The binder covers a patch of strands and adjoining loops on a DUF296 domain-containing protein from Pseudonocardiaceae, where acidic side chains lie among aromatic rings.

Target sequence: MLVQVERLSRTPDDVTLVTLRTPIGTVSACWAGNLEAAAGEHHVEWELDEEFRWGSNCLPVAVEEPCLRQDEHAVFCRGRLGLTGIEAAQPFAHLELADAVIDLGHVDALPPGMAGAWVEVHLGPEKITIYPYQL

Starting nanobody: EVQLVESGGGLVQPGGSLRLSCAASGFPLRFYRMAWFRQAPGKEREFVAESFSFGIATYGASVVGRFTMSRDDSKNTVYLQMNSLRAEDTAVYYCAAKEKGRRSAPYAYWGQGTLVTVSS

A model of the two together, with the target as the first chain:
Amino acid sequence: MLVQVERLSRTPDDVTLVTLRTPIGTVSACWAGNLEAAAGEHHVEWELDEEFRWGSNCLPVAVEEPCLRQDEHAVFCRGRLGLTGIEAAQPFAHLELADAVIDLGHVDALPPGMAGAWVEVHLGPEKITIYPYQL
Amino acid sequence: EVQLVESGGGLVQPGGSLRLSCAASGFPLRFYRMAWFRQAPGKEREFVAESFSFGIATYGASVVGRFTMSRDDSKNTVYLQMNSLRAEDTAVYYCAAKEKGRRSAPYAYWGQGTLVTVSS
């Protein structure tokens, strides 16, 4: 995903938060790149460091549009749920939004037949890390 | 069953190069953060390199600029290209893995290691 990185700040826990302007909304997240080169336009990958559970922080939604939004408590990511099965008991989940794929890991208590459903996950911005990369 | 098997270790002269491989089985690499660690005799295990995703890697200060980590998800294999080798690079090199989205968690899966000796 191509994003505009703005407004670096450090938290008391020595974490660098940035404001990300994306095609589908504006959110805060941790910056994993070079701090001196952070401001500006970047291609990024997303890491969500959270345990997702169906019915708690991973919920079905009726709105079939990708969205990134933030309130004073959490970042909300809405997209289409994709599943990749291995021969193990739980599939790997990902969220498809704005030509990005965001890995969710395993979603606890995920009902069967949810592939392709629109879902919204939420987590604190300090649990989101973005990794700049070059094409 | 999840397994990681390292290979490619050996004896090499200072200034030389080696390429390590880590073959993974039991999980698709795409969903995992992969890493290399090393441990010299009598020393603590040292971080070498980590790959969050294809094309994204970070390195320890002692190896940055000399080592390159890569991954081939189609072969379920990660690599460590080691160039400009020095005597202090002598160690057992370990491949490790954990699920993406577990950034703060310890690595869950470890290989048995491959020995690299840099000596004239």

Numbering runs sequentially along each chain, without an antibody scheme, and CDR1 to CDR3 are the nanobody's binding loops. Every structure and effect here comes from computation, and none is measured. Each candidate is built on, and compared with, the best design so far, called the template.

## Candidate 1

The substitutions are phenylalanine 52 to tyrosine, serine 53 to glutamine and serine 104 to arginine. Phe52 rests on the target's Glu45, Trp46, Glu47 and Tyr131, Ser53 grazes its Glu45, and Ser104 hydrogen-bonds to its Asp49. What happens to binding?

Decline, by prediction. Tyr52 bonds to the target's Trp46 backbone but leaves Glu45 and Tyr131, while Arg104 holds Asp49 only through a backbone bond. These losses may outweigh Gln53's closer fit against Glu45.

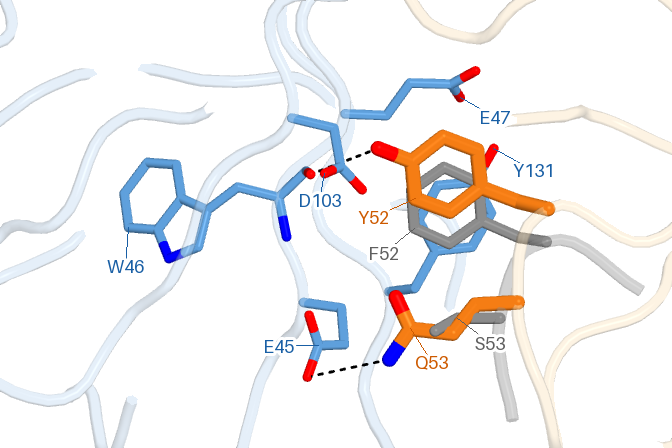
Phenylalanine 52 to tyrosine and serine 53 to glutamine, old side chains gray and new orange, with target residues including Glu45 and Trp46 in blue. Only one of the repeated predictions is pictured each time, with dashes for its possible hydrogen bonds; the description keeps to bonds found in a majority of the models.

## Candidate 2

The binder's Arg30 forms a salt bridge with target Asp103, and Ile56 nestles against target Glu45, Tyr131 and Tyr133. Should you prioritize arginine 30 to methionine with isoleucine 56 to valine?

No; predicted binding falls sharply. No reliable pose emerges, so blaming the lost charge or the shorter side chain is conjecture.

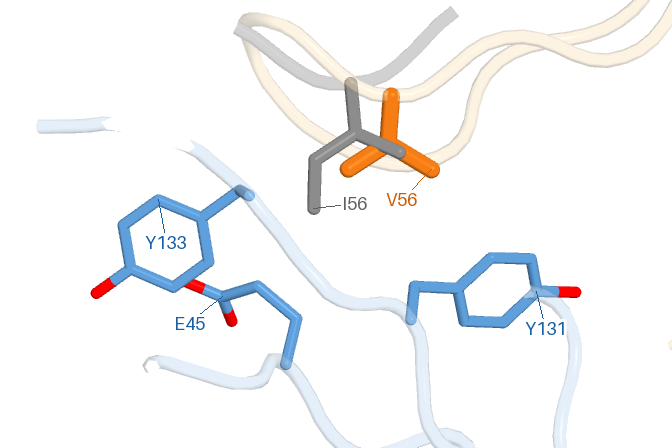
Isoleucine 56 to valine, with target Glu45, Tyr131 and Tyr133.

## Candidate 3

Phenylalanine 31, phenylalanine 52 and isoleucine 56 all change to leucine. Phe31 lies on target Thr84 and Phe92, while the other two share target Glu45 and Tyr131. Is this a stronger or weaker candidate?

Much weaker, the prediction suggests, and its placement is uncertain. Leucine keeps the hydrophobic character, so shape may be what matters.

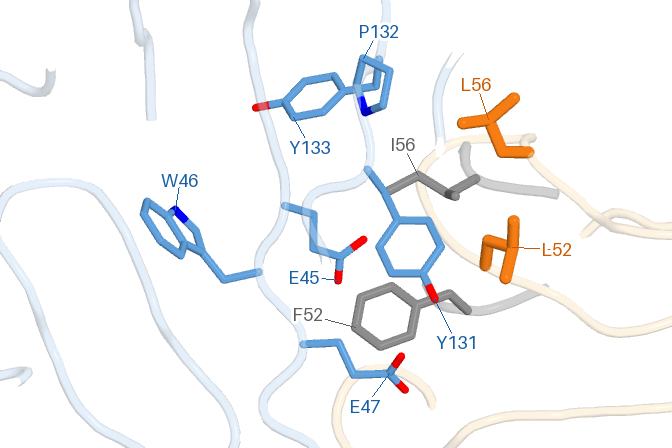
Phenylalanine 52 and isoleucine 56 to leucine, with target Glu45, Trp46 and Tyr131.

## Candidate 4

The binder's Ser53 brushes target Glu45, and Glu99 touches target Phe92 and hydrogen-bonds to His106. Do serine 53 to isoleucine and glutamate 99 to glutamine help, or are they a liability?

They are a predicted liability. Ile53 settles against Glu45 and Gln99 keeps Phe92, but the His106 bond disappears. That loss, or a greasy group beside an acid, could be responsible.

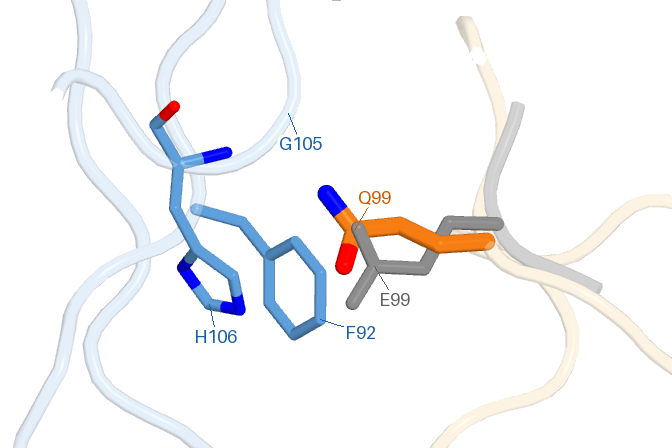
Glutamate 99 to glutamine, with target Phe92 and His106.

## Candidate 5

Neither Gly55 nor Ala57, both in CDR2, makes lasting contact with the target. Is there any benefit from glycine 55 to leucine with alanine 57 to threonine?

Yes, a predicted benefit, and both enter the template. Leu55 reaches target Tyr133, while Thr57 makes no steady contact. The binder's Ser53 gains a hydrogen bond to target Glu45 as Phe52 leaves Glu45 and Trp46. Covering the tyrosine ring plausibly helps, though neither substitution is tested alone.

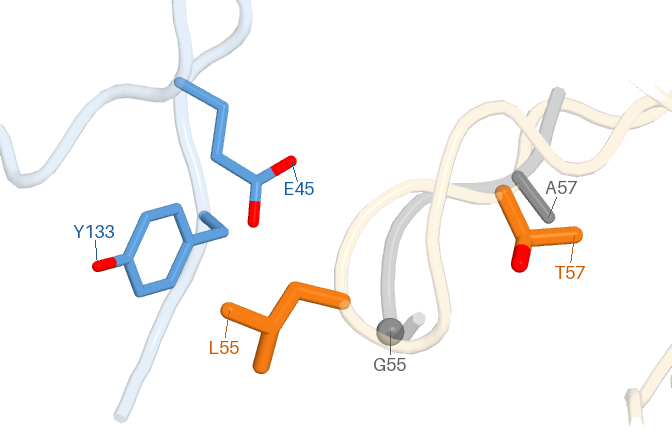
Glycine 55 to leucine and alanine 57 to threonine, with target Glu45 and Tyr133.

## Candidate 6

Phenylalanine 31 changes to isoleucine, and glutamate 99 and serine 104 to histidine. Phe31 meets target Thr84 and Phe92, Glu99 now only skims target His106, and Ser104 holds target Asp49. Which word describes the consequence?

Decline, predicted to be large. Ile31 loses Thr84, and His104 bonds to Asp49 without the backbone link. His99 meets Phe92 while the binder's Tyr32 leaves it, suggesting that several anchors are disturbed together.

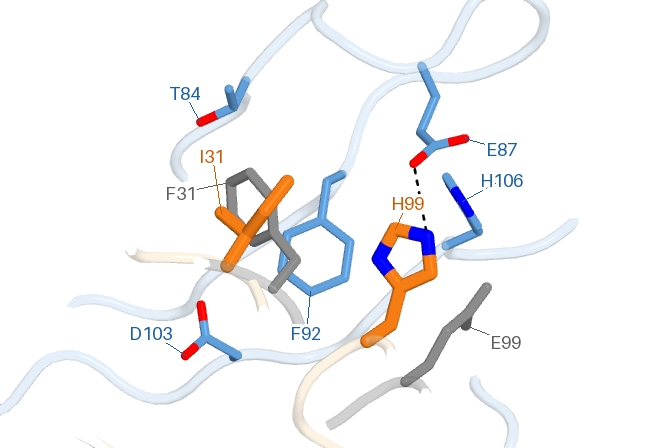
Phenylalanine 31 to isoleucine and glutamate 99 to histidine, with target Thr84, Phe92 and His106.

## Candidate 7

The binder's Ser53 hydrogen-bonds to target Glu45, and Gly101 makes a backbone bond to target Glu47. Do serine 53 to glycine and glycine 101 to serine deserve priority?

No; expected binding drops steeply, with no dependable pose. Removing a hydroxyl or crowding the CDR3 backbone could each contribute.

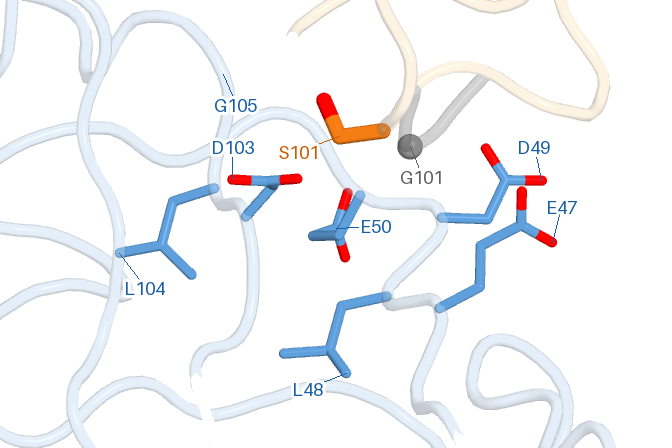
Glycine 101 to serine, with target Glu47, Leu48 and Asp49.

## Candidate 8

Take phenylalanine 31 to tryptophan, isoleucine 56 to phenylalanine and arginine 103 to lysine. On the target, Phe31 covers Thr84 and Phe92; Ile56 covers Glu45, Tyr131 and Tyr133; and Arg103 lies along Glu47, Asp49 and Thr129, bonding to Tyr131. Stronger or weaker?

Far weaker, as modelled. Trp31 trades Phe92 for target Asp103, Phe56 loses Glu45 and Tyr133, and Lys103 bonds to Thr129 instead of Tyr131. The bigger rings may fit poorly, and lysine lacks arginine's broad bonding tip.

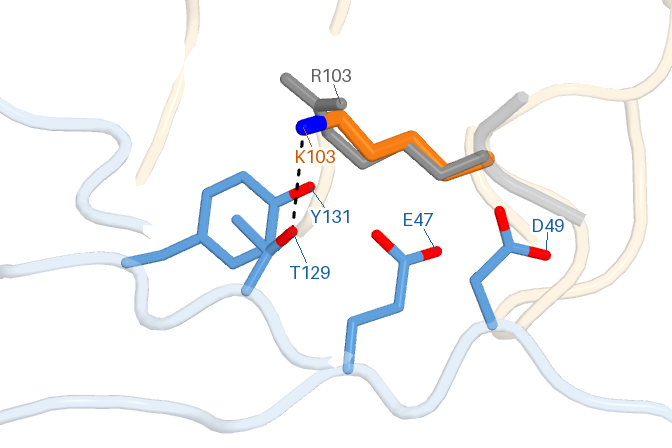
Arginine 103 to lysine, with target Glu47, Asp49, Thr129 and Tyr131.

## Candidate 9

The binder's Arg33 forms a salt bridge with target Glu47 and a hydrogen bond with Tyr131; its Leu29 and Phe54 have no stable partners. Are leucine 29 to isoleucine, arginine 33 to asparagine and phenylalanine 54 to proline an improvement or a liability?

They improve predicted binding, and all join the template. Asn33 hydrogen-bonds to Glu47, and Phe52 regains target Trp46. The contacts hardly explain a gain despite a lost salt bridge; proline may steady CDR2.

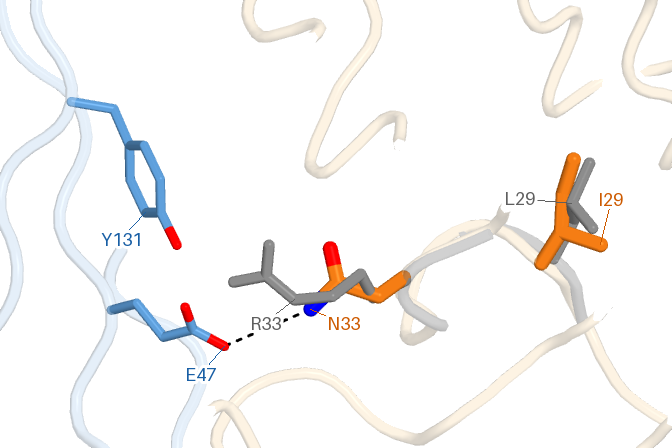
Arginine 33 to asparagine and leucine 29 to isoleucine, with target Glu47 and Tyr131.

## Candidate 10

Leu55 leans on target Tyr133, and Gly101 keeps its backbone bond to target Glu47. Is anything gained by leucine 55 to arginine with glycine 101 to tyrosine?

Nothing; the computed cost is heavy. Arg55 keeps Tyr133 and pairs with target Glu45, but Tyr101 leaves Glu47 for target Asp103. The binder's Asn33 and Ser104 also lose hydrogen bonds, so the ring may be displacing its neighbours.

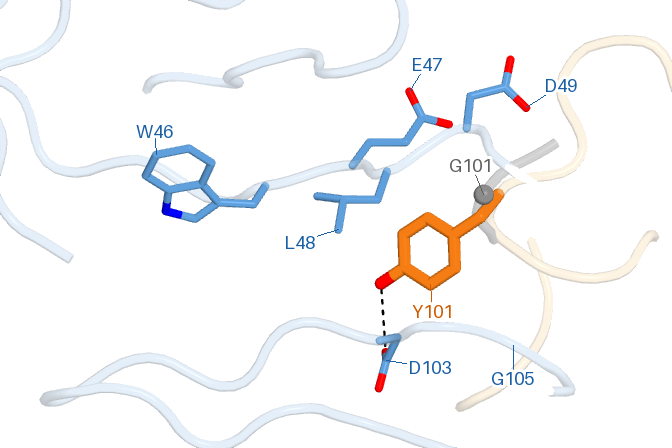
Glycine 101 to tyrosine, with target Glu47, Asp49 and Asp103.

## Candidate 11

Isoleucine 29 to leucine, proline 54 to phenylalanine and leucine 55 to glycine restore starting residues. Of those replaced, only Leu55 steadily touches the target, at Tyr133. What is the effect?

Decline, and a steep one, in a prediction with no settled pose. The retained Asn33 and Thr57 seem insufficient to preserve the earlier gains.

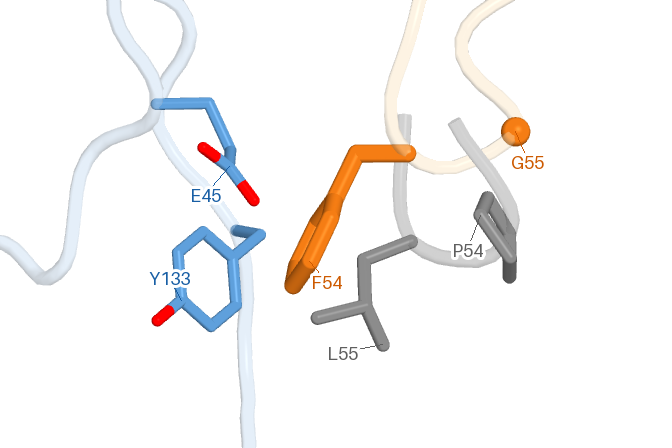
Proline 54 to phenylalanine and leucine 55 to glycine, with target Glu45 and Tyr133.

## Candidate 12

Phe52 sits against target Trp46, Glu47 and Tyr131, and Ile56 against target Glu45, Tyr131 and Tyr133. Would you prioritize phenylalanine 52 to leucine with isoleucine 56 to leucine?

Better not; modelled binding falls a long way, and the pose is unresolved. This pair from Candidate 3 appears harmful even with Phe31 intact, perhaps through poorer fit around Tyr131.

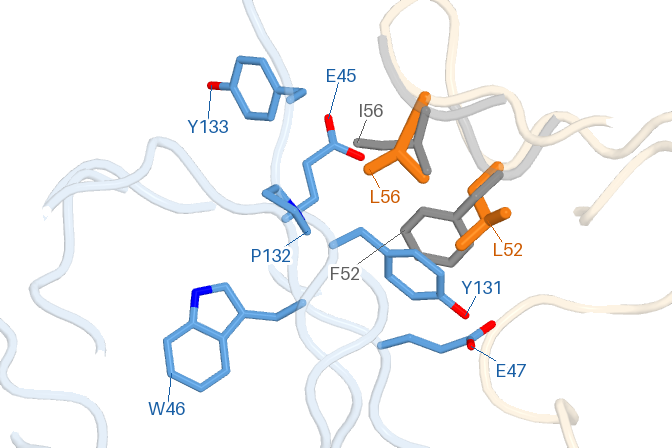
Isoleucine 56 and phenylalanine 52 to leucine, with target Trp46, Tyr131 and Tyr133.

## Candidate 13

Phe31 contacts target Thr84 and Phe92, and Leu55 target Tyr133. Do phenylalanine 31 to leucine and leucine 55 to phenylalanine make a stronger or weaker binder?

Much weaker, it is predicted, with no trustworthy placement. A ring added in CDR2 apparently cannot replace one removed from CDR1, and may itself fit badly.

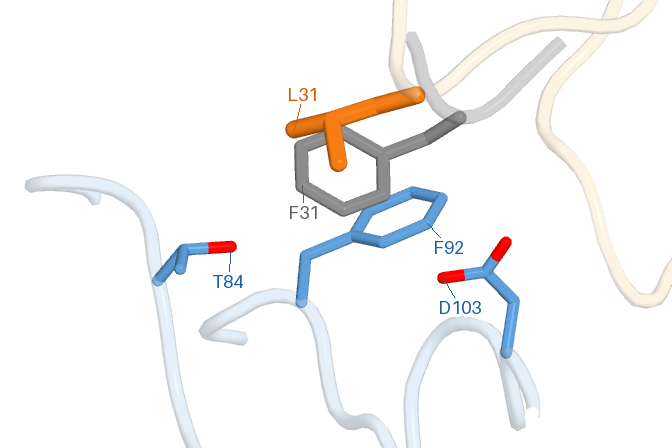
Phenylalanine 31 to leucine, with target Thr84 and Phe92.

## Candidate 14

Phenylalanine 31 to tyrosine alters the ring on target Thr84 and Phe92, and phenylalanine 52 to tryptophan the ring on target Trp46, Glu47 and Tyr131. Help or hindrance?

A serious predicted hindrance. The pose is too uncertain to interpret, but aromatic character alone seems not to suffice.

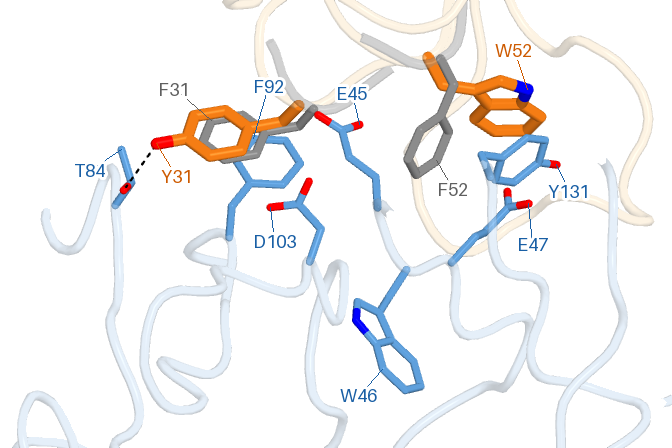
Phenylalanine 52 to tryptophan and phenylalanine 31 to tyrosine, with target Trp46, Phe92 and Tyr131.

## Candidate 15

The template's Pro28 rests on target Phe92, and its Ser104 bonds to target Asp49. Does binding benefit from proline 28 to lysine with serine 104 to aspartate?

No, it is expected to suffer greatly. No clear pose forms; repulsion between the aspartates and lost proline packing are both plausible causes.

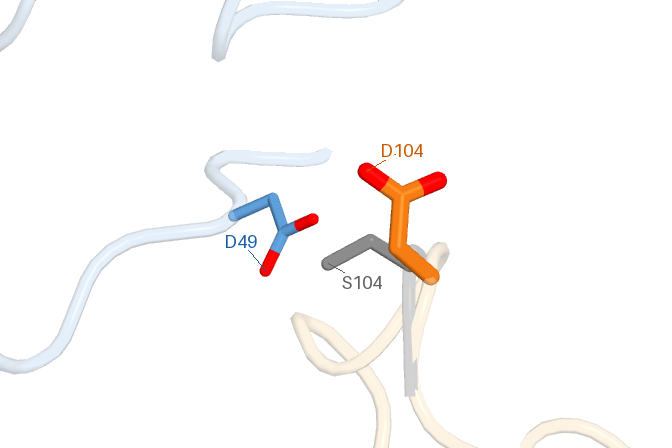
Serine 104 to aspartate, with target Asp49.

## Candidate 16

Leu55 and Ile56 share target Tyr133, with Ile56 also reaching Glu45 and Tyr131. Briefly, what do leucine 55 to isoleucine and isoleucine 56 to tyrosine do to binding?

They impair it severely in the prediction, leaving the placement in doubt. Altered branching or added bulk may spoil the fit against the target's tyrosines.

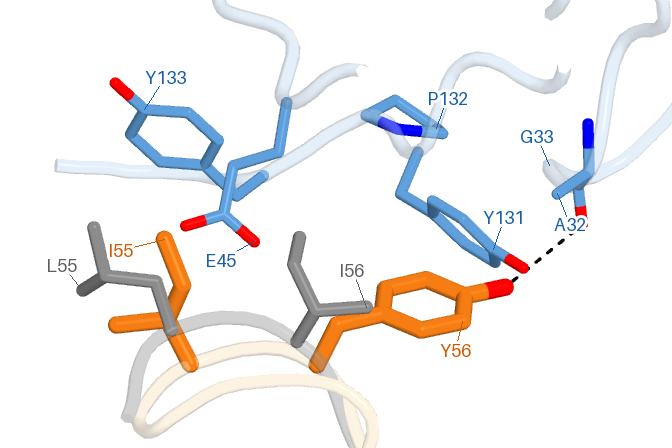
Isoleucine 56 to tyrosine and leucine 55 to isoleucine, with target Glu45, Tyr131 and Tyr133.

## Candidate 17

Phenylalanine 31 to leucine changes the contact with target Thr84 and Phe92, and isoleucine 56 to tyrosine that with target Glu45, Tyr131 and Tyr133. How would you sum up the effect?

As a major predicted decline. Without a credible pose, the cost cannot be divided between the two hydrophobic sites.

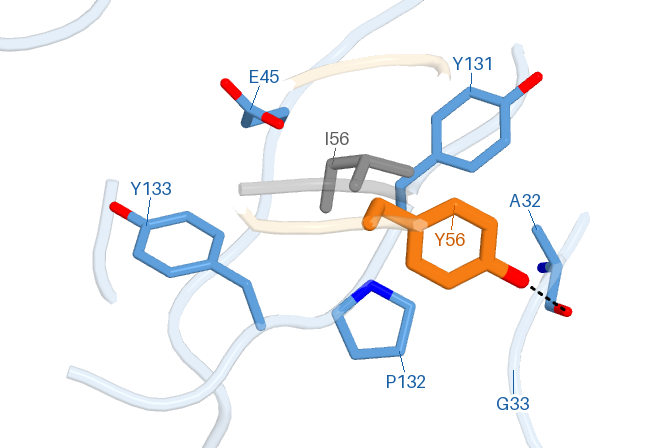
Isoleucine 56 to tyrosine, with target Glu45, Tyr131 and Tyr133.

## Candidate 18

Ile56 meets target Glu45, Tyr131 and Tyr133, Arg102 lightly brushes target Glu47, Asp49 and Glu51, and Ser104 bonds to Asp49. Should you favor isoleucine 56 to leucine, arginine 102 to glutamate and serine 104 to aspartate?

No; computed binding plunges, and no firm pose appears. The new acids would face an acidic surface, making repulsion likely, though Leu56 may contribute.

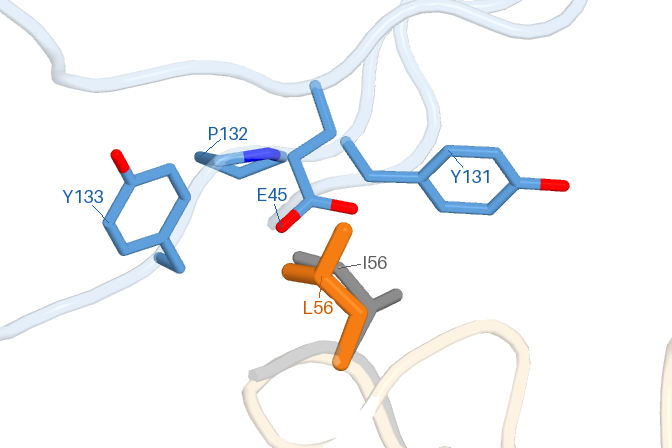
Isoleucine 56 to leucine, laid onto the template's pose, with target Glu45, Tyr131 and Tyr133.

## What the target wants

Candidate 9 is the best design, predicted to bind far better than the start, with a confidently modelled interface. It carries Ile29, Asn33, Pro54, Leu55 and Thr57.

Final sequence: EVQLVESGGGLVQPGGSLRLSCAASGFPIRFYNMAWFRQAPGKEREFVAESFSPLITTYGASVVGRFTMSRDDSKNTVYLQMNSLRAEDTAVYYCAAKEKGRRSAPYAYWGQGTLVTVSS

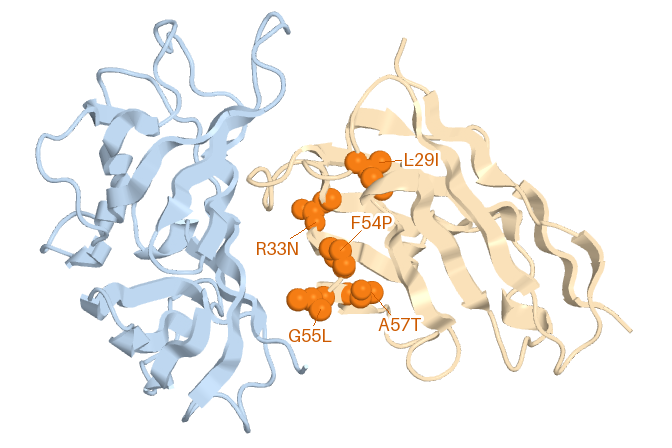
The final complex, target pale blue and binder pale orange, with side chains that differ from the start as orange spheres.

Because substitutions always come in groups here, preferences at single positions are inferences. The predictions favor two closely fitted hydrophobic patches. In CDR1, Pro28, Phe31 and Tyr32 gather on target Phe92. In CDR2, a plain phenyl ring at 52 and the aliphatic Leu55 and Ile56 cover target Trp46, Tyr131 and Tyr133.

For the target's acids, the predictions favor positive or neutral polar partners: the binder's Arg30 and Lys100 for Asp103, Ser53 for Glu45, Asn33 and the Gly101 backbone for Glu47, and a small hydroxyl at 104 for Asp49. The binder's Arg103 spans Glu47 and Asp49 and bonds to target Tyr131.

The predictions argue against reshaping binder positions 31, 52 or 56, even conservatively, adding a side chain at 101, or putting acids at 102 and 104. They also suggest that shape can outweigh charge pairing, since the best design gives up a salt bridge while Candidate 10 adds some and fares far worse.